Engineer: The target is thioredoxin, with this sequence: MKPVELTDTNFTSEISEGLTLVDFWAPWCGPCRIIAPVIEELAGQYEGRVKVGKVNVDDNPQTSGQFRVMSIPTMILFKDGQPVEGMVGAQPKRAFESLLDKHLQPAVTN

The starting minibinder is: GKSEKEEFDIVIEKDGERFPLTIIREGDISTVFLIADGEVIAVFEMKAIKDEEKLREALEELAPFMKNAMEYYEERKRQ

Predicted structure:
């Protein structure tokens, strides 16, 4: 599965339910390009558990402005439409896995 | 004219924690390197801010995000 393209038009609806990791990026950003393959791996690895999306900040000023994104890459984890965690910068894949796994339950008891 | 990079170090202190940073400013973009034990553990870019006080304020807003990077680094180091 590839990351979902998130825009000023679809952002709110796409992140409204469940867990969504959002990568705020721009084409001119070197560190953003370094982690792009990692973001794609996470989209496949967490398919069905965490939605992975990307926001191009040059094209989507309303969304990036709403969360005051001043540095990129910035990754924000949303739970049911609300931001619950954030990461800044290119980091090893395991850092993202640790953040996501913290918010996932392996099994939910009734 | 010249294409010049400016490189400098800055330490952000917040809530008793220190975040050593190396910043390379080139034109309107700064690249920021978060340093721990001489190692780069996170790299990001932001718009260049020439006013030092405003730069410190912007970086201080990132402290919770940088703390997450430092905590992951510290956990990995113990293993």
């Amino acid at each position: 599965m590839k990351p979902v393209e998130l825009t000023d038009t679809n952002f709110t609806s796409e992140i409204s339910e469940g867990l969504t990791l959002v990568d705020f990026w721009a084409p001119w950003c070197g560190p953003c390009r370094i982690i792009a393959p990692v973001i794609e791996e996470l989209a496949g690895q967490y398919e069905g558990r965490v939605k992975v999306g990307k926001v191009n900040v040059d094209d989507n000023p309303q969304t990036s402005g709403q969360f005051r994104v001043m540095s990129i890459p910035t990754m924000i984890l949303f739970k049911d439409g609300q931001p619950v965690e954030g990461m800044v910068g290119a980091q090893p894949k395991r850092a993202f896995e640790s953040l996501l796994d913290k918010h996932l339950q392996p099994a939910v008891t009734n | 004219g010249k294409s010049e990079k400016e490189e400098f170090d800055i330490v952000i202190e917040k809530d008793g924690e220190r975040f050593p940073l190396t910043i390379i400013r080139e034109g309107d973009i700064s690249t920021v390197f978060l340093i721990a034990d001489g190692e780069v553990i996170a790299v990001f870019e932001m718009k260049a801010i020439k006013d030092e006080e405003k730069l410190r304020e912007a970086l201080e807003e990132l402290a919770p995000f940088m703390k997450n990077a430092m905590e992951y680094y510290e956990e990995r180091k113990r293993q």

Analyst: Every structure here is predicted, and every statement about binding is inferred from those structures, not measured.

Engineer: How does the binder mutant p.Ala42Lys/p.Phe65Trp fare?

Analyst: Ala42, on the binder's fourth strand, touches target Gln91; Phe65, on its helix, lies against target Thr74 and Gly86 to Val88. The mutant is a far poorer predicted binder, with no reliable placement. Crowding is plausible, but neither change can be singled out.

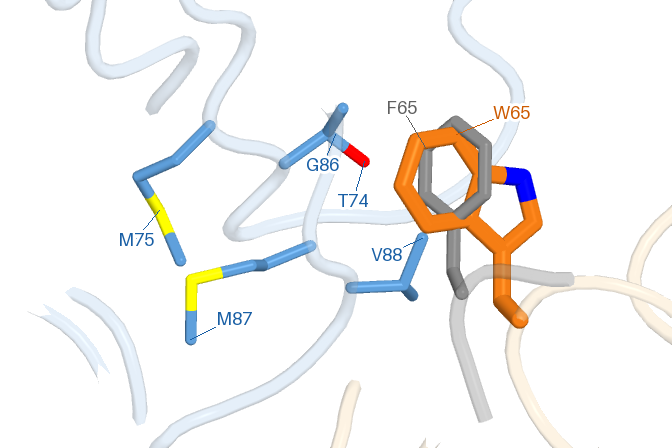
The change p.Phe65Trp, old side chain gray and new orange, with target Thr74, Met87 and Val88 in blue. Only one of the repeated predictions is pictured each time, with dashes for its possible hydrogen bonds; the description keeps to bonds found in a majority of the models.

Engineer: What about p.Tyr72Glu?

Analyst: Helix residue Tyr72 rests on target Ala95 and Ser98. This ranks about level, so the start remains the baseline. Glutamate keeps the Ala95 contact and hydrogen-bonds to Ser98, perhaps offsetting the lost ring.

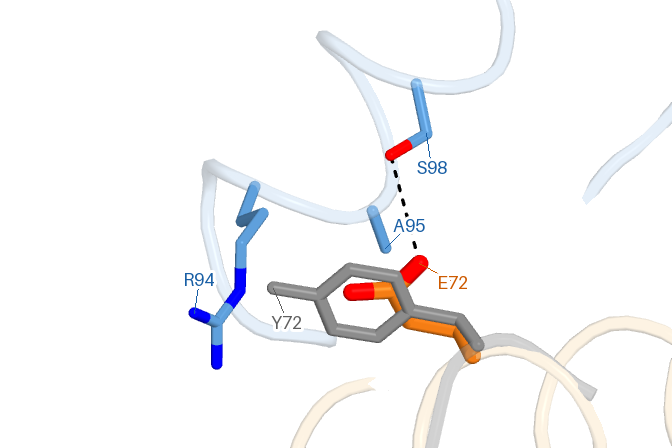
The change p.Tyr72Glu beside target Ala95 and Ser98.

Engineer: And p.Glu61Lys/p.Tyr72Trp?

Analyst: Helix residue Glu61 forms a salt bridge with target Arg68, while Tyr72 meets target Ala95 and Ser98. The pair comes out behind. Tryptophan keeps those contacts, but lysine only grazes target Met70. Losing the charge pair is the likely cost.

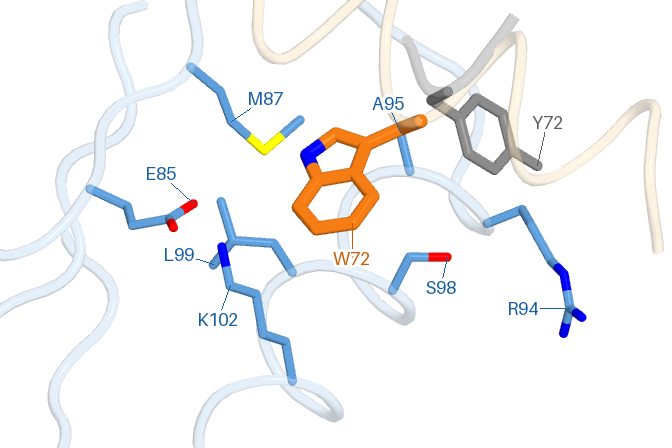
The change p.Tyr72Trp near target Ala95 and Ser98.

Engineer: What does p.Leu62Gln/p.Phe65Leu do?

Analyst: On the helix, Leu62 touches target Ser71, and Phe65 covers target Thr74 and Gly86 to Val88. This mutant is expected to be a stronger binder and becomes the baseline. Gln62 hydrogen-bonds to Ser71, Leu65 gives up only Thr74, and binder Tyr72 gains a hydrogen bond and packing with target Glu85. A polar partner for serine may help, as may a smaller hydrophobe against the target's strand.

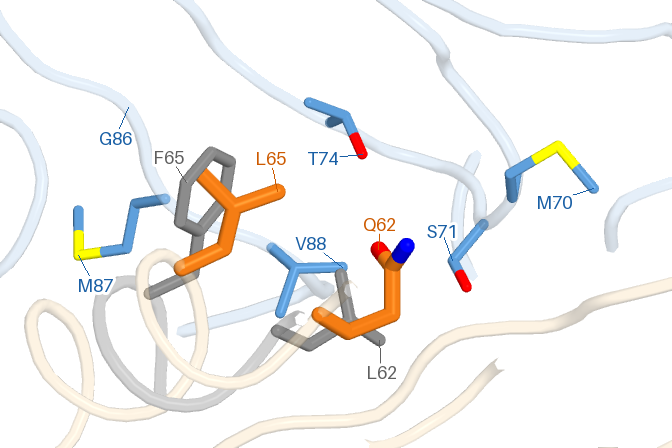
The changes p.Leu62Gln/p.Phe65Leu with target Ser71, Thr74 and Gly86 to Val88.

Engineer: How about p.Glu45Val?

Analyst: Glu45, on the fourth strand, touches target Cys29 and Pro31 and pairs its backbone with target Ile72. The ranking hardly moves, so glutamate stays. Valine keeps all this and adds packing on target Trp28 and Ile72. The backbone hydrogen bond, available to either residue, may matter more.

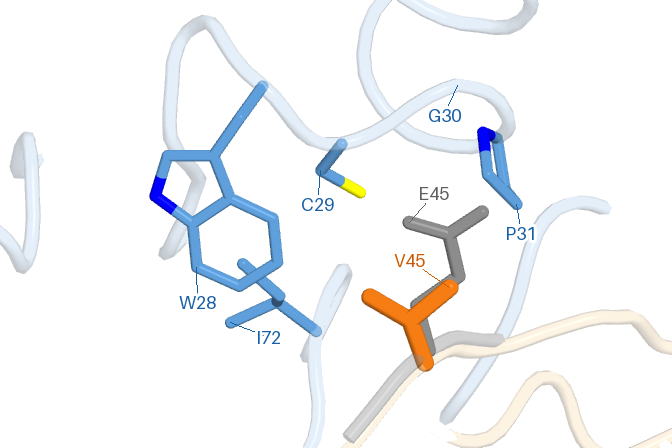
The change p.Glu45Val among target Trp28, Cys29, Pro31 and Ile72.

Engineer: And p.Glu45Phe/p.Ala69Tyr?

Analyst: Glu45 has those same contacts, and helix residue Ala69 just brushes target Met87, Val88 and Gln91. The mutant ranks far worse. No dependable complex emerges; one or both rings may be too bulky to fit.

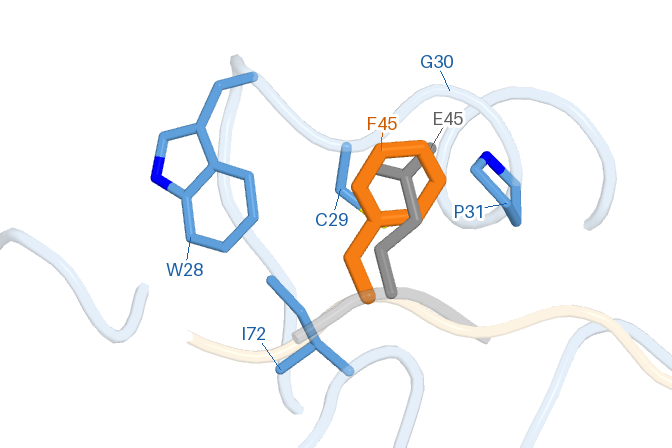
The change p.Glu45Phe beside target Cys29, Pro31 and Ile72.

Engineer: What happens with p.Ile29Tyr/p.Gln62Asn?

Analyst: Ile29, on the third strand, leans on target Trp28, and Gln62 hydrogen-bonds to target Ser71. The prediction is about even, and the baseline stands. Both replacements preserve those interactions, which probably explains the tie, though binder Asn68 adds a hydrogen bond to target Glu85.

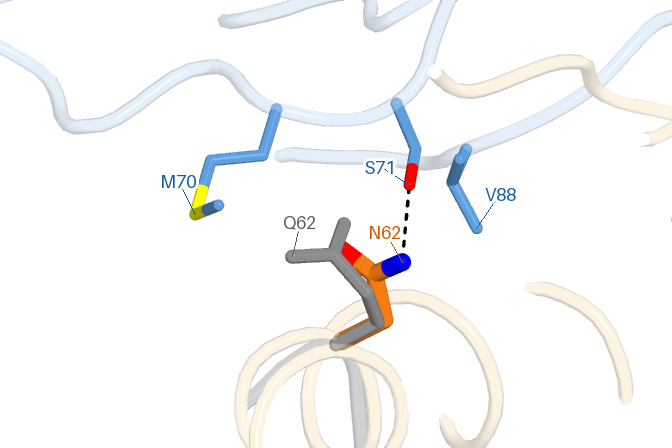
The change p.Gln62Asn near target Met70, Ser71 and Val88.

Engineer: What about p.Tyr72Lys?

Analyst: Tyr72 now hydrogen-bonds to target Glu85 and lies against it and target Met87, Ser98 and Leu99. Lysine comes out ahead and is carried forward. It forms a salt bridge with Glu85 and touches target Met87, Ala95, Ser98 and Leu99, so its charged tip and hydrocarbon stem seem to suit this mixed patch. Binder Asn68 and Glu75 gain hydrogen bonds to Glu85 and Ser98 respectively, while binder Arg76 leaves target Arg94.

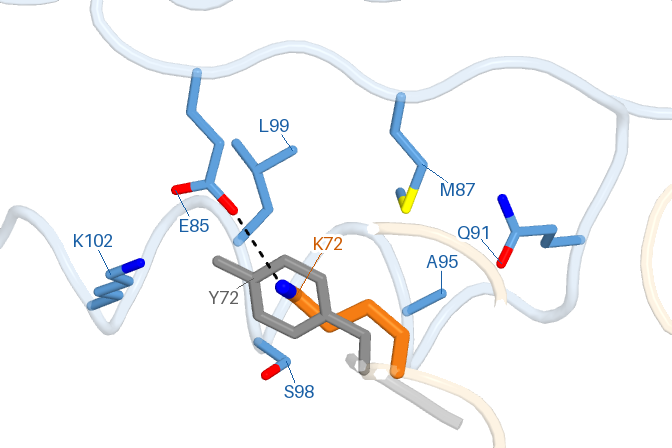
The change p.Tyr72Lys with target Glu85, Met87, Ala95, Ser98 and Leu99.

Engineer: And p.Arg76Glu?

Analyst: Arg76, late in the helix, rests on target Pro92. The mutant is expected to be a much weaker binder, even though glutamate forms a salt bridge with target Arg94. The Pro92 contact disappears and binder Asn68 and Lys72 lose some packing, which may outweigh the new charge pair.

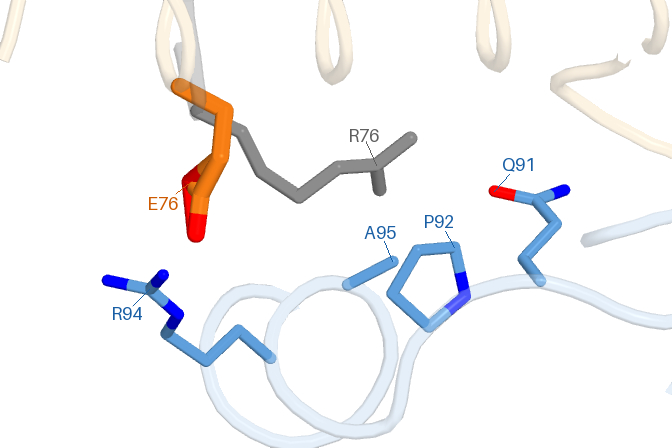
The change p.Arg76Glu beside target Pro92 and Arg94.

Engineer: What of the combination p.Glu17Asp/p.Arg76Glu?

Analyst: Glu17, on the second strand, has no lasting target contact; Arg76 has target Pro92. This ranks worse than the baseline. Asp17 stays uninvolved, Glu76 touches target Arg94, and binder Glu45, Asn68 and Lys72 each lose contact elsewhere. Position 76 is again the probable cause.

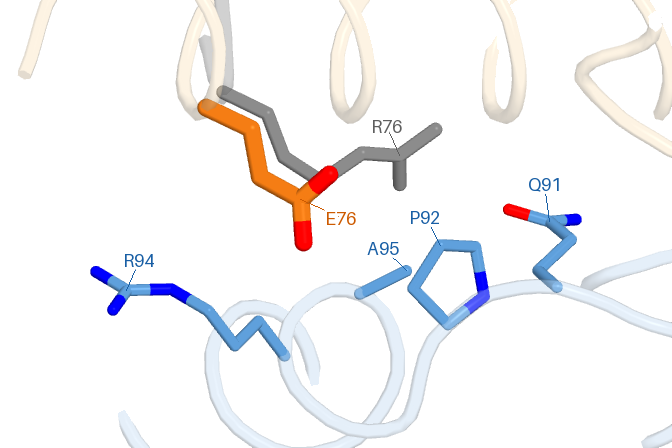
The change p.Arg76Glu with target Gln91, Pro92, Arg94 and Ala95.

Engineer: How does p.Asn68Val/p.Lys72Phe do?

Analyst: Helix residue Asn68 hydrogen-bonds to target Glu85 and the Gly86 backbone; Lys72 pairs with Glu85 and spans the neighbouring patch. The mutant is a poorer predicted binder. Val68 touches target Glu85 and Met87, and Phe72 meets target Met87, Ser98 and Leu99. The polar links vanish, along with contacts from binder Glu75 and Arg76, and the packing apparently cannot compensate.

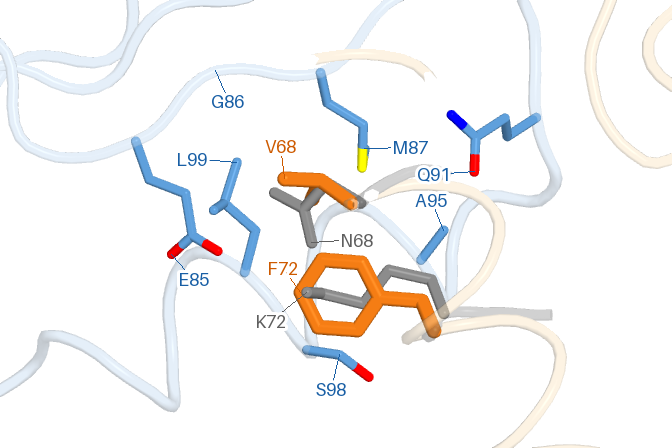
The changes p.Asn68Val/p.Lys72Phe near target Glu85, Met87, Ser98 and Leu99.

Engineer: And p.Glu17Asp alone?

Analyst: Glu17 makes no consistent contact with the target. The ranking is essentially unchanged, and the baseline stays. Aspartate makes none either, supporting the idea that p.Arg76Glu drives their combined result.

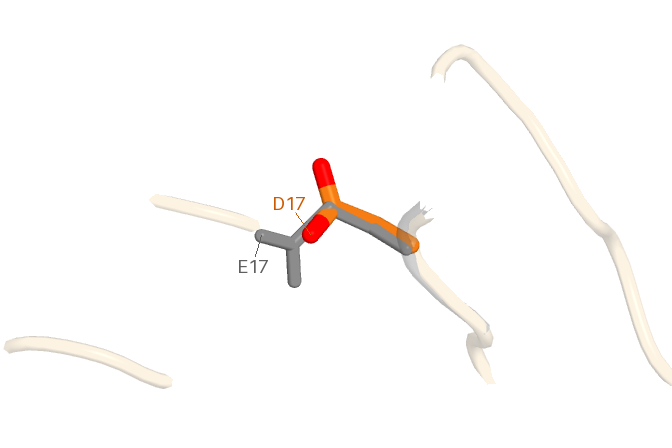
The change p.Glu17Asp, with no target residue near enough to draw.

Engineer: What about p.Ala58Val/p.Asn68Val?

Analyst: Helix residue Ala58 scarcely reaches target Met70, and Asn68 bonds to target Glu85 and Gly86. This is a better predicted binder and the new baseline. Val58 settles against Met70, and Val68 against target Glu85, Gly86 and Met87. Binder Lys72 trades its salt bridge for a hydrogen bond to target Ser98, and binder Glu71 sits near the like-charged Glu85. Added nonpolar packing seems to outweigh these electrostatic costs, though neither valine is tested alone.

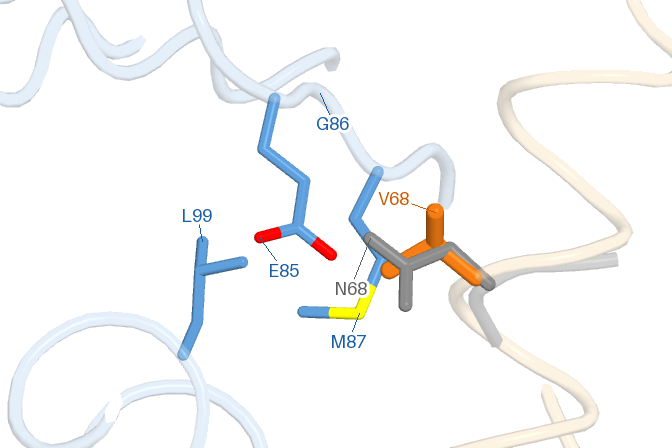
The change p.Asn68Val against target Glu85, Gly86 and Met87.

Engineer: And p.Met66Phe?

Analyst: Helix residue Met66 only skims target Val88. The mutant comes out far behind. Phenylalanine does press on Val88, but binder Val68 loses its packing along target Glu85 to Met87, suggesting that the rigid ring displaces the helix.

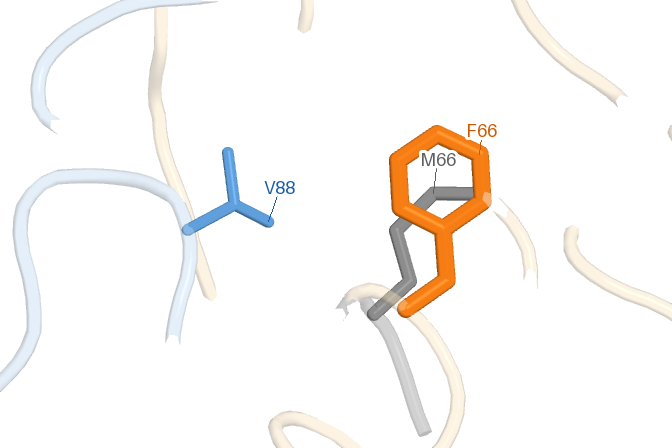
The change p.Met66Phe beside target Val88.

Engineer: What does p.Phe44Tyr do?

Analyst: Phe44, on the fourth strand, sits against target Ser71, Val88 and Gly89. The two rank about equally, so phenylalanine stays. Tyrosine has the same partners, and its hydroxyl appears to add little.

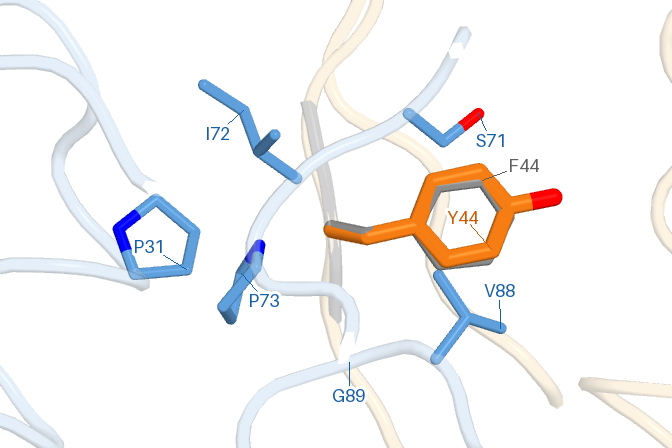
The change p.Phe44Tyr among target Ser71, Val88 and Gly89.

Engineer: How about p.Ile29Leu/p.Arg76Lys?

Analyst: Ile29 touches target Trp28, and Arg76 target Pro92. The mutant is expected to be a weaker binder. Leucine keeps Trp28, but Lys76 leaves Pro92 for the like-charged target Arg94. Binder Gln79 loses its hydrogen bond to Arg94, and binder Lys72 loses target Met87. Positive charge alone seems insufficient at position 76, although leucine may contribute.

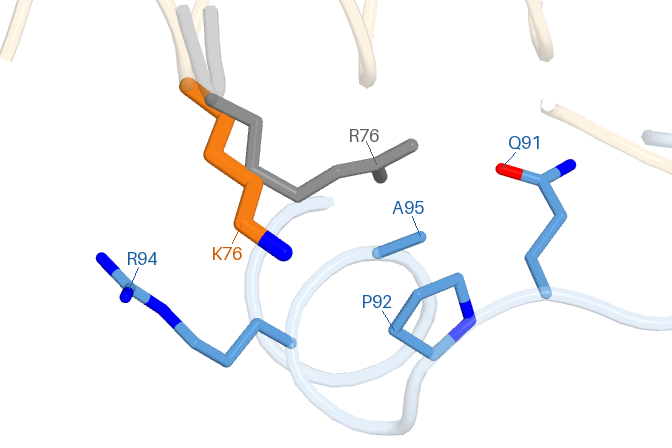
The change p.Arg76Lys near target Pro92 and Arg94.

Engineer: And p.Gln62His/p.Pro64Ser?

Analyst: In this baseline, Gln62 only grazes target Arg68, Met70 and Ser71, and its helix neighbour Pro64 brushes target Gly86. The pair ranks worse. His62 touches Met70 and hydrogen-bonds to Ser71, while Ser64 has no stable contact. The contacts do not explain the decline.

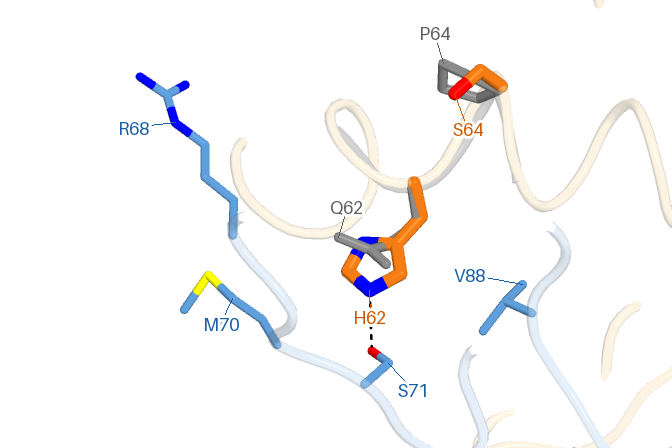
The changes p.Gln62His/p.Pro64Ser with target Arg68, Met70 and Ser71.

Engineer: Which design is best overall?

Analyst: The one carrying p.Ala58Val/p.Leu62Gln/p.Phe65Leu/p.Asn68Val/p.Tyr72Lys, a far better predicted binder than the start, with a confidently modelled interface: GKSEKEEFDIVIEKDGERFPLTIIREGDISTVFLIADGEVIAVFEMKAIKDEEKLREVLEEQAPLMKVAMEKYEERKRQ

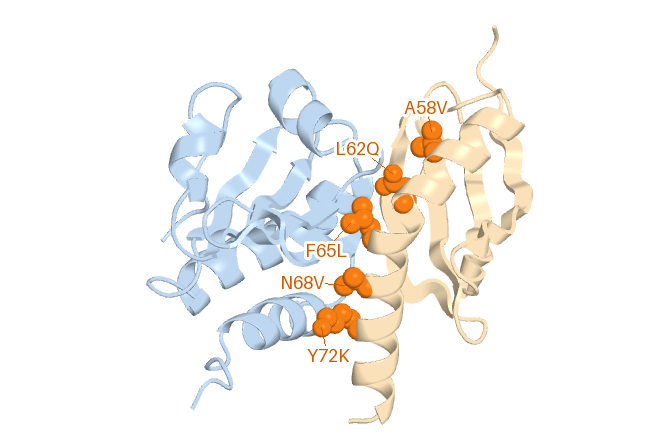
The final complex, target pale blue and binder pale orange, with side chains that differ from the start as orange spheres.

Engineer: What does this target want from a binder?

Analyst: The predictions favor a strand whose residues 43 and 45 pair backbones with target Ala90 and Ile72, with an aromatic ring at 44 and a hydrophobic or aromatic residue at 29 against target Trp28. Along the binder's helix, they favor modest hydrophobes: valine at 58 for target Met70, and leucine at 65 and valine at 68 for target Glu85 to Val88. Around these, they favor glutamate at 61 opposite target Arg68, an amide at 62, lysine at 72 across target Met87 and Ser98, and arginine at 76 on target Pro92.

They disfavor phenylalanine at 66 and either glutamate or lysine at 76. Extra bulk at 42, 45, 65 or 69 and charge reversal at 61 also look risky, though that evidence comes only from paired changes. A new contact is best judged by what happens to the rest of the interface.